Designing a minibinder against S-adenosylmethionine--diacylglycerol 3-amino-3-carboxypropyl transferase

Our target is this transferase from Actinomycetes: MSRQPEAPPHTVRRTELPGAVDDRLYFAQVREDPELEIAAFAGHGDGPIAVVGSAGCTALSLLAAGATEVVAVDVNRTQNHLVEFKAAAISQLEPATALGLLGGSAMVAAARRSAYAQVRGVLTPGARAYWDAHPQAIASGVLQAGVTERLMRLIARTLRLVHPRRTGRLLALRTLDEQREFYRREWDTVGWRLLFGVLCNRLVLRRTYDERFFAHVENPSYARHFRQVAEHTLTGLDIDGNYFLQLLLTGGYQQARPPYLAGPVPVDRLHLVDGTFTGYLRTRPDASMAGFALSNICEWLSPAEVDELFAEIVRTARPGARLVFRNFVGWTEVPPRWRDAVREDRARGEELMRTDRSLCQRRFAICEVTP

We start from a minibinder of 69 residues: MDELIRRYKDAVRNDPDFDEDIFLVFRNYILLYAKYLKENGIGSPEDIEALRRAAREGYEAYQERKRRQ

Predicted structure:
């Protein structure tokens, strides 16, 4: 009895670097299946892993899977305010209450406000000020609050226009054989195939994303690519338990959930950094990092900025450190200058990519770094 | 076809959460579908014109709805 540890009153450790900005909340969830990163970091989770923060999905899921230290880095302070909110909710509340507060399950606005009041005290002053100023986002569920979640709701409503009765039947499928039969007979219509051309229309997407993103998505080959990825997910991967699809189509979770919402997360091992990924790595000693998860950040960097990032990855990596990165719409290769130090296992990356349930990813690269 | 037009018109007129993003996507979908039918010789000229008319009438209905809001 006397040796039982007290519950920590801990605020998540957070560091500010030069160059951090305040922008809109872009993502409340990422469309990246964290099981790929979890698999890639198996045997590489003893030491600090730097992760692009975004909405915290990958960072918190790596911690849930046993990573000993995760550093979530985002230049947009608002993204780290959300990651803090998630960490506070899952560490301070009963699981069902945390899920409801976040908006993963139904909960009335008054109950969400009450649950926020219980966790508010462990937020850093900046995150607390942000969330105190956004009571409507809390009332509606913060998992719906991002710019991209508005696009996801638009996709779901368009699917109901195109396939009004088929979306419910899709979610009821339990086997791959049922999925392949249903896809072929009922889902793969001209209407379904045309949907991707409409959703990649730049007039719709300009309200959500910046100009560099539109250059990628206006290319007709991207509509074909996203349709092929969706087809693979719906015919080659189990829909039963696909929480990406459930969240998209219903706005919530049922039994299946992201790892960080499915079990305990040691949030005391999380460090948030407001700054650029390269800027964070510049603060780190040589050979100090166990791993790096870049998400699709290289798609938004110039070639010179990508080269600079890889220079810092190589400098800060321990021998044998794990590096992973993804492509959403573009294609990133390890810069030629760094290919001796950063060795990609393309076959393994392609194998893992075939298991991604998130409906929109193009490439998963898995590398070893030997500086 | 008729069912798609009916659902589109109902959404434009009656969906309380119908906004400009949804309108643009739905209208462009209707027009793209009409274009597909014409280019592939599928359906009748009447079917293609019904889709095009629905898009025009929906535009007018949505503009009217905006003025009331």
């Amino acid at each position: 009895m006397s040796r039982q540890p007290e519950a920590p009153p801990h605020t998540v450790r957070r560091t500010e670097l030069p160059g951090a900005v305040d922008d809109r909340l872009y993502f409340a969830q990422v469309r990246e299946d964290p099981e790929l990163e979890i698999a890639a970091f198996a045997g590489h989770g003893d030491g600090p892993i730097a992760v692009v923060g975004s909405a915290g999905c990958t960072a918190l899921s790596l911690l849930a899977a046993g990573a000993t230290e995760v550093v979530a880095v985002d230049v947009n302070r608002t993204q780290n305010h959300l990651v803090e909110f998630k960490a506070a909710a899952i560490s301070q509340l009963e699981p069902a209450t945390a899920l409801g507060l976040l908006g993963g399950s139904a909960m009335v606005a008054a109950a969400r406000r009450s649950a926020y009041a219980q966790v508010r005290g462990v937020l850093t002053p900046g995150a607390r000020a942000y969330w105190d100023a956004h009571p409507q986002a809390i009332a509606s569920g913060v998992l719906q609050a991002g710019v991209t979640e508005r696009l996801m709701r638009l996709i779901a409503r368009t699917l109901r226009l195109v396939h009004p009765r088929r979306t419910g039947r899709l979610l009821a499928l339990r086997t791959l054989d049922e999925q392949r039969e249903f896809y072929r007979r009922e889902w793969d219509t001209v209407g379904w195939r045309l949907l991707f051309g409409v959703l990649c229309n730049r007039l719709v997407l300009r309200r959500t994303y910046d100009e560099r993103f539109f250059a990628h998505v206006e290319n007709p080959s991207y509509a074909r690519h996203f349709r092929q990825v969706a087809e693979h997910t719906l015919t080659g991967l189990d829909i039963d338990g696909n929480y990406f699809l459930q969240l998209l189509l219903t706005g919530g979770y049922q039994q299946a959930r992201p790892p960080y919402l499915a079990g305990p997360v040691p949030v005391d091992r999380l460090h948030l950094v407001d700054g650029t990924f390269t800027g964070y790595l510049r603060t780190r000693p040589d050979a100090s990092m166990a791993g790096f998860a870049l998400s699709n950040i290289c798609e938004w960097l110039s070639p010179a900025e990508v080269d600079e990032l890889f220079a810092e990855i190589v400098r800060t990596a321990r021998p044998g450190a794990r590096l992973v990165f993804r492509n959403f719409v573009g294609w990133t290769e390890v810069p030629p200058r760094w290919r001796d130090a950063v060795r990609e296992d393309r076959a393994r990356g392609e194998e893992l990519m075939r298991t991604d349930r998130s409906l929109c990813q193009r490439r998963f690269a898995i590398c070893e770094v030997t500086p | 076809m008729d069912e798609l037009i009916r659902r589109y018109k109902d959404a434009v007129r009656n969906d309380p959460d119908f906004d400009e993003d949804i309108f643009l996507v739905f209208r462009n979908y209707i027009l793209l579908y009409a274009k597909y039918l014409k280019e592939n010789g599928i359906g009748s000229p009447e079917d293609i014109e019904a889709l095009r008319r629905a898009a025009r009438e929906g535009y007018e209905a949505y503009q009217e709805r905006k003025r009331r809001q």

The site is mostly helical. Target residues Leu154, Leu161, Leu194, Val198 and Val204 form a hydrophobic surface, with Thr158 among them and Arg157 and Arg207 supplying positive charge. The binder lays its second helix along this surface, while its first helix and the following loop reach target Leu161 and Arg157. Nothing here is measured in a lab: the structures are computed, and each effect is judged from the modelled interface.

We begin in the binder's second helix with Leu24→Phe, and predicted affinity rises. The leucine has no consistent partner, whereas the phenylalanine rests against target Leu203, Val204 and Arg207. Its broad ring probably reaches nonpolar surface that leucine misses. This design becomes the current lead.

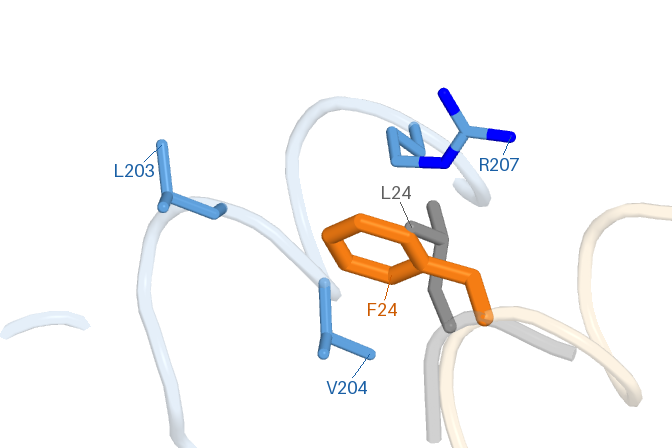
Leu24→Phe beside target Leu203, Val204 and Arg207, with the old side chain gray, the new one orange and target residues blue. Here and below, any dashes link polar atoms that lie close in one sampled model; the text follows the consensus of the predictions, so the two can differ.

The next round pairs Leu4→Tyr in the first helix with Ile22→Val in the second, and computed binding goes down sharply. In the current lead, Leu4 touches target Leu161, and Ile22 lies against target Leu154 and Arg157. The variant cannot be placed reliably, so we have no new contacts to inspect. Tyrosine may be too bulky, or valine too short. We keep neither.

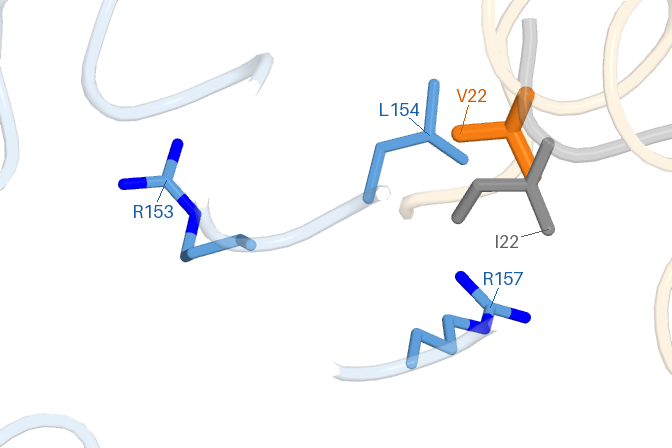
Ile22→Val near target Arg153, Leu154 and Arg157.

Now take Leu4→Met with Phe24→Tyr. The pair is predicted to weaken binding and is dropped. Methionine still meets target Leu161, but tyrosine only grazes target Leu203, giving up the phenylalanine's packing. Its hydroxyl may suit that greasy patch poorly, though either substitution could be responsible. Elsewhere, binder Arg7 loses its hold on target Leu161 and binder Val25 leaves target Val198, while binder Glu3 picks up target Pro164.

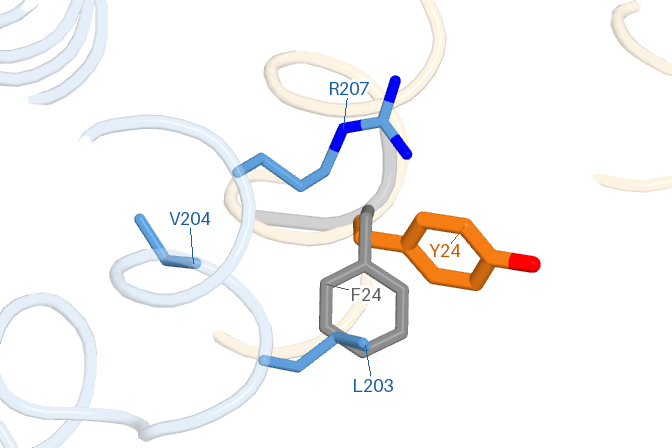
Phe24→Tyr with target Leu203, Val204 and Arg207.

With Phe26→Tyr alone, in the second helix, predicted affinity falls steeply. The phenylalanine sits against target Arg157, Thr158 and Leu161, and the tyrosine variant has no dependable binding position. The only addition is a hydroxyl, so a reasonable inference is that the ring's tip has no room or no partner for one. The current lead stands.

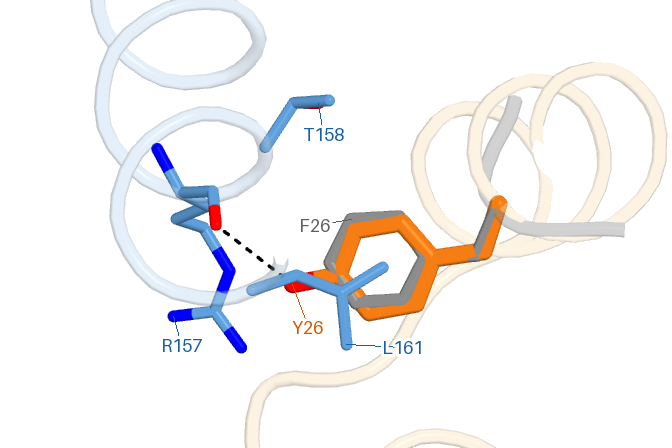
Phe26→Tyr among target Arg157, Thr158 and Leu161.

Combining Leu4→Lys with Glu20→Asp, early in the second helix, gives a poorer predicted binder, and we set it aside. Lysine puts a charge where leucine meets target Leu161, and aspartate shortens a side chain that forms a salt bridge with target Arg207. Either might cost something, but the modelled arrangement is too uncertain to tell us.

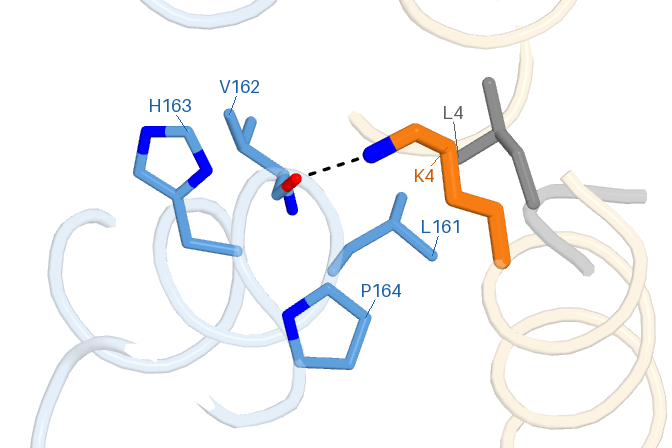
Leu4→Lys near target Leu161, Val162, His163 and Pro164.

Next come Val25→His and Tyr29→Gln, both in the second helix, and predicted binding is much weaker. In the current lead, Val25 nestles among target Leu154, Thr158, Val198 and Val204. Binder Tyr29 covers target Val162, Gly191, Leu194 and Val198, and hydrogen bonds to the backbone of that glycine. The variant finds no convincing fit, plausibly because polar side chains are costly to bury here. Both substitutions are discarded.

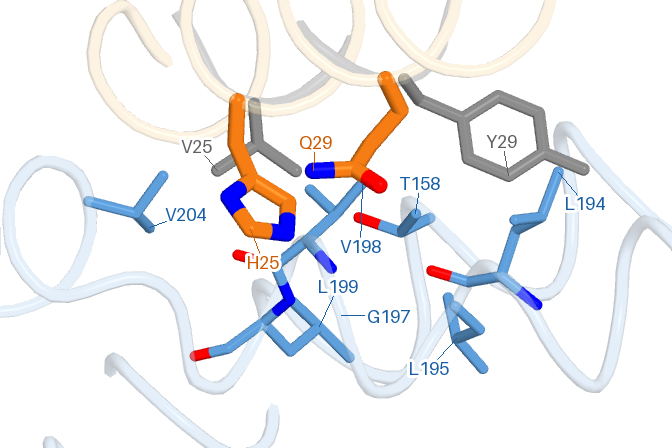
Val25→His and Tyr29→Gln laid onto the earlier design's pose, with target residues including Thr158, Leu194, Val198 and Val204.

What about Tyr29→His by itself? Computed binding goes down. Histidine preserves the hydrogen bond to target Gly191 and still touches target Val162 and Val198, but no longer reaches Leu194. The binder's Leu4 and Arg7 also stop packing against target Leu161, and its Phe24 loses target Val204, although its Asp21 gains target Leu154. The hydrogen bond seems insufficient without the larger ring, so tyrosine stays.

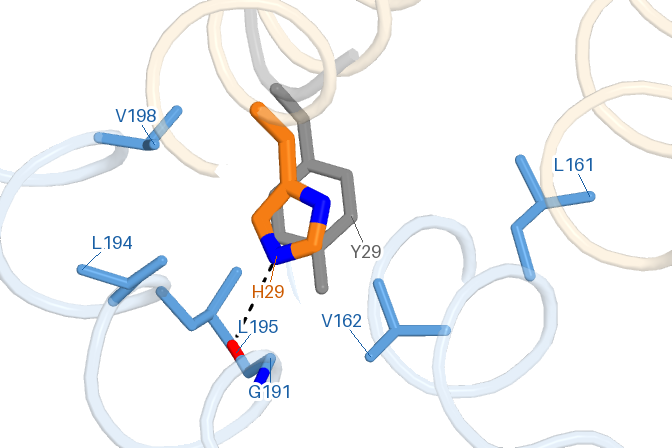
Tyr29→His with target residues including Val162, Gly191, Leu194 and Val198.

The following round makes Asp21→Lys and Tyr29→Met, and the result is a far poorer predicted binder. In the current lead, Asp21 in the second helix forms a salt bridge with target Arg150 and touches target Thr208. Lysine reverses that charge, while methionine has neither tyrosine's ring nor its hydroxyl. Both are plausible liabilities, but no trustworthy complex emerges, and neither is carried forward.

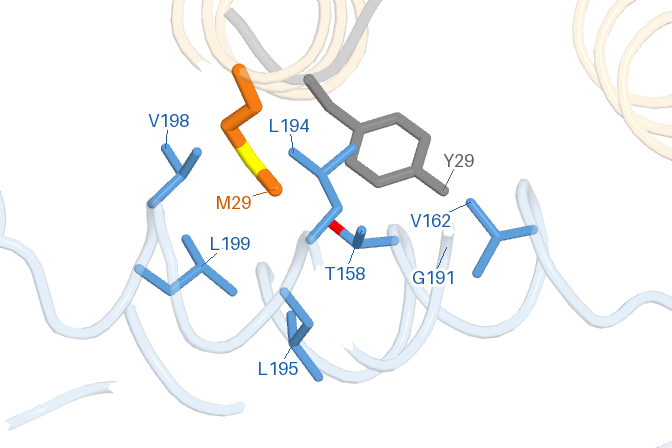
Tyr29→Met with target residues including Val162, Gly191, Leu194 and Val198.

With Phe24→Ile, predicted binding is essentially unchanged. Isoleucine keeps the packing against target Arg207 but loses target Leu203 and Val204. That refines our reading of the first round: reaching the arginine, whose side chain has a nonpolar stem, may matter more than having a ring. The current lead retains phenylalanine.

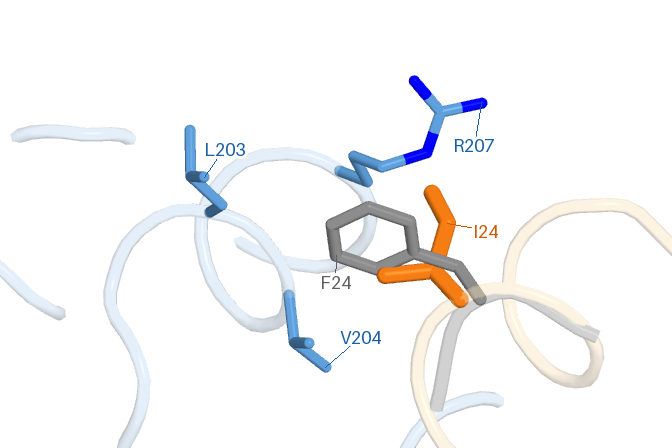
Phe24→Ile beside target Leu203, Val204 and Arg207.

Now Glu20→Asp returns, together with Ile22→Leu, and computed binding goes up. Aspartate gives up the salt bridge and merely brushes target Arg207. Leucine meets target Leu154 and Arg157, just as isoleucine does, and binder Tyr33 loses target Val190. These contacts do not explain the gain. Leucine generally favors a helix more than isoleucine does, but we cannot credit either substitution alone. Both enter the current lead.

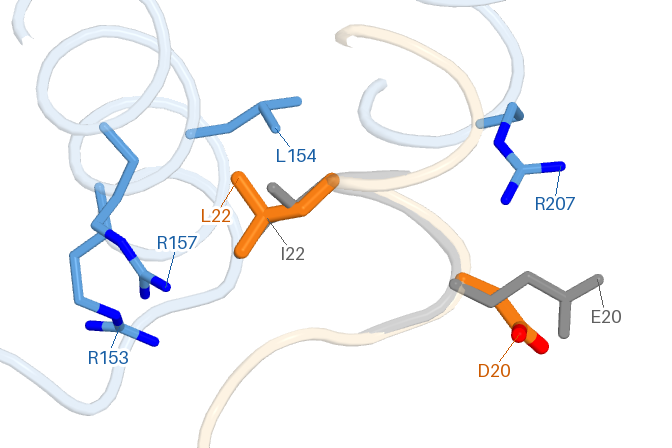
Glu20→Asp and Ile22→Leu with target Arg153, Leu154, Arg157 and Arg207.

From there, Leu4→Val with Asp20→Tyr is predicted to weaken binding greatly. Valine still touches target Leu161, and tyrosine lies against target Arg207 more fully than aspartate does. Binder Arg7 loses its hydrogen bond to the backbone of target Leu161, which seems too little to explain so large a drop. We leave both behind.

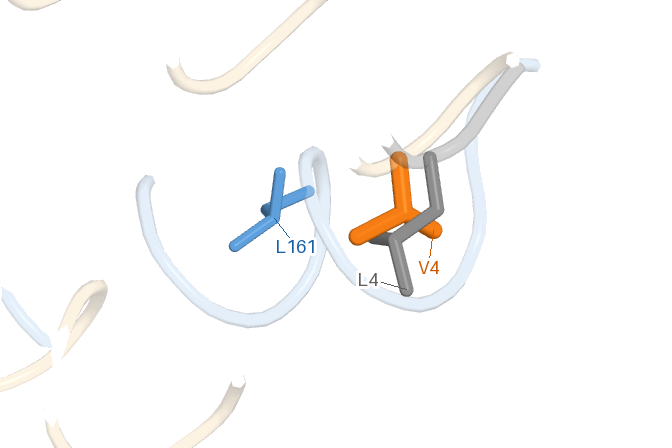
Leu4→Val next to target Leu161.

Making Asp20→Glu and Arg27→Lys, both in the second helix, leaves predicted affinity about level. The glutamate has a backbone hydrogen bond with target Arg207, and neither residue at binder position 27 engages the target consistently. Either acid therefore looks acceptable at position 20, which hints that binder Leu22 matters more in the earlier gain. The current lead is unchanged.

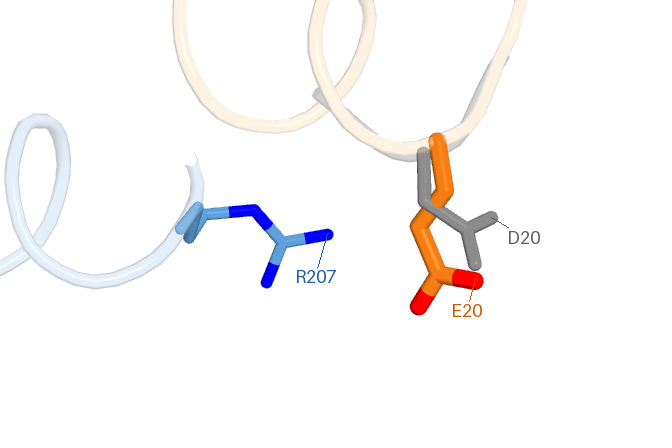
Asp20→Glu next to target Arg207.

Moving to the loop after the binder's first helix, we try Asp17→Glu, and predicted affinity falls. Aspartate only skims target Arg157, whereas glutamate makes a backbone hydrogen bond with it. But that arginine's salt bridge shifts from binder Asp15 to Asp19, and target Leu161 loses packing from binder Leu4 and Arg7 while gaining binder Leu22. A local gain may be outweighed by rearrangement around it. We keep aspartate.

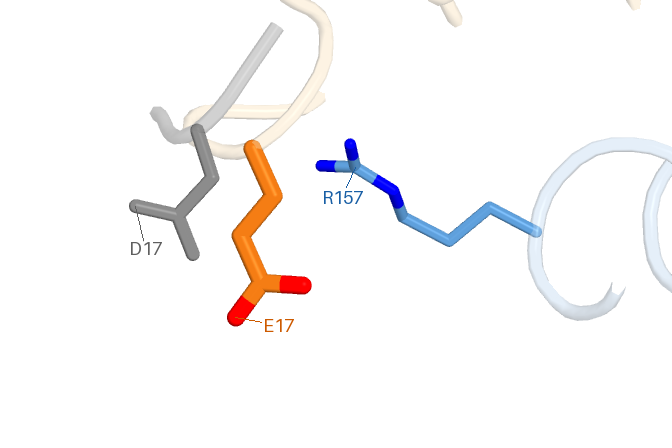
Asp17→Glu beside target Arg157.

Back in the second helix, Phe26→Trp comes with Leu32→Ala, and predicted binding is much stronger. Tryptophan keeps the packing against target Arg157, Thr158 and Leu161 and adds a hydrogen bond to the threonine. Recall the tyrosine at this position: bulk alone is unlikely to be its problem, and tryptophan's ring NH may simply be better placed than a hydroxyl at the tip. Alanine, meanwhile, gives up most of leucine's contact with target Leu194 and Val198. Binder Glu3 gains a salt bridge with target Arg165, as binder Arg7 releases target Leu161 and binder Val25 leaves target Val198. Tryptophan is the tempting explanation, but it is never tested alone. Both substitutions join the current lead.

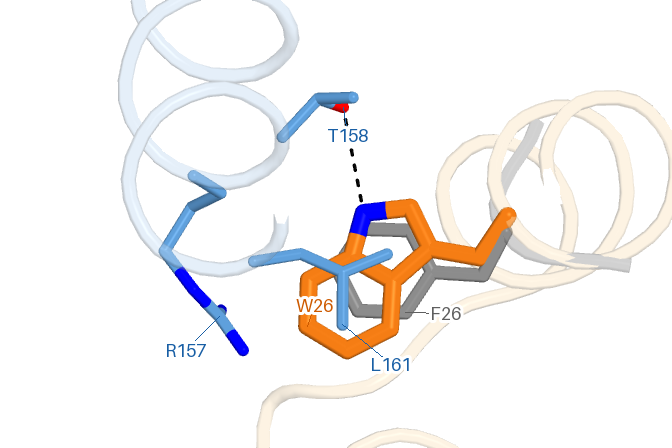
Phe26→Trp among target Arg157, Thr158 and Leu161.

Consider Lys38→Glu in the second helix with Ala50→Gly in the third. Computed binding goes down a long way, although neither position has a lasting target contact before or after. The binder loses the salt bridges from its Glu3 to target Arg165 and its Asp15 to target Arg157, along with its Leu4 packing. Its Asp17 and Asp19 engage target Arg157 instead, and its Arg7 regains the hydrogen bond to target Leu161. Glycine tends to destabilize helices and a charge reversal can disturb a fold, so the effect may be indirect. Neither is kept.

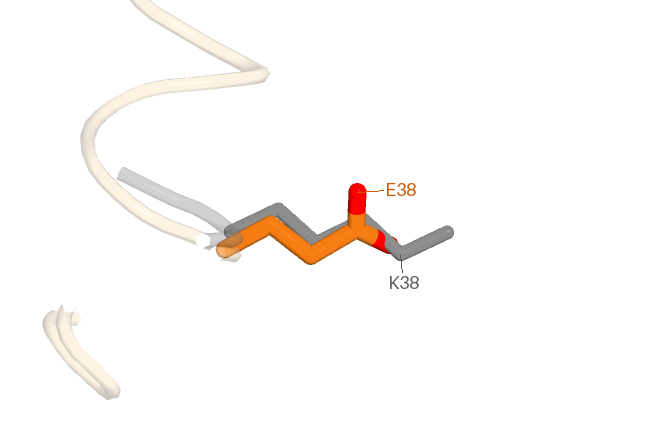
Lys38→Glu, with no target residue close enough to draw.

The best design overall thus carries Glu20→Asp, Ile22→Leu, Leu24→Phe, Phe26→Trp and Leu32→Ala. It is a far better predicted binder than the starting design, and its interface is modelled with confidence.

Here is its sequence: MDELIRRYKDAVRNDPDFDDDLFFVWRNYILAYAKYLKENGIGSPEDIEALRRAAREGYEAYQERKRRQ

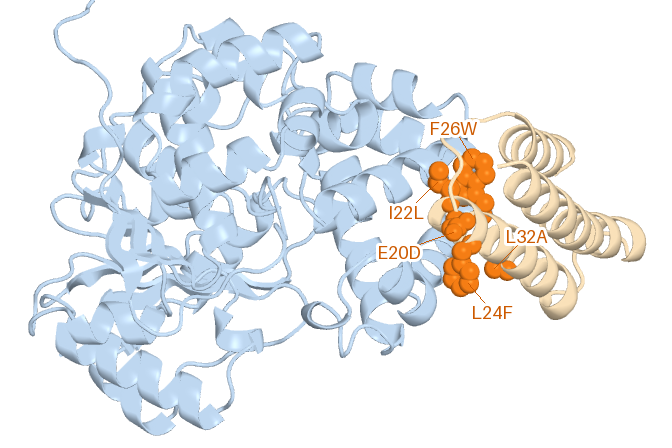
The final complex, with the target pale blue, the binder pale orange and the side chains that differ from the start as orange spheres.

So what does this target want? The predictions favor a helix with a broad hydrophobic face. On the binder, that means leucine at 22 against target Leu154 and Arg157, a compact valine at 25, and phenylalanine or isoleucine at 24 reaching target Arg207. They favor aromatics that both pack and hydrogen bond: tyrosine at 29 toward target Gly191, and tryptophan at 26 toward target Thr158, accompanied by alanine at 32. Binder Tyr33 and Tyr36 extend the face over target Leu194. Around it, the best model has binder Leu4 on target Leu161, and acids at binder positions 3 and 15 paired with target Arg165 and Arg157, with either acid tolerated at 20.

The predictions argue against tyrosine at binder position 26, histidine at 29 and glutamate at 17. With less certainty, because the substitutions come in pairs, they also discourage replacing binder Leu4, making the hydrophobic face more polar, putting a positive charge at 21, and introducing glycine or reversed charges into the binder's helices away from the interface.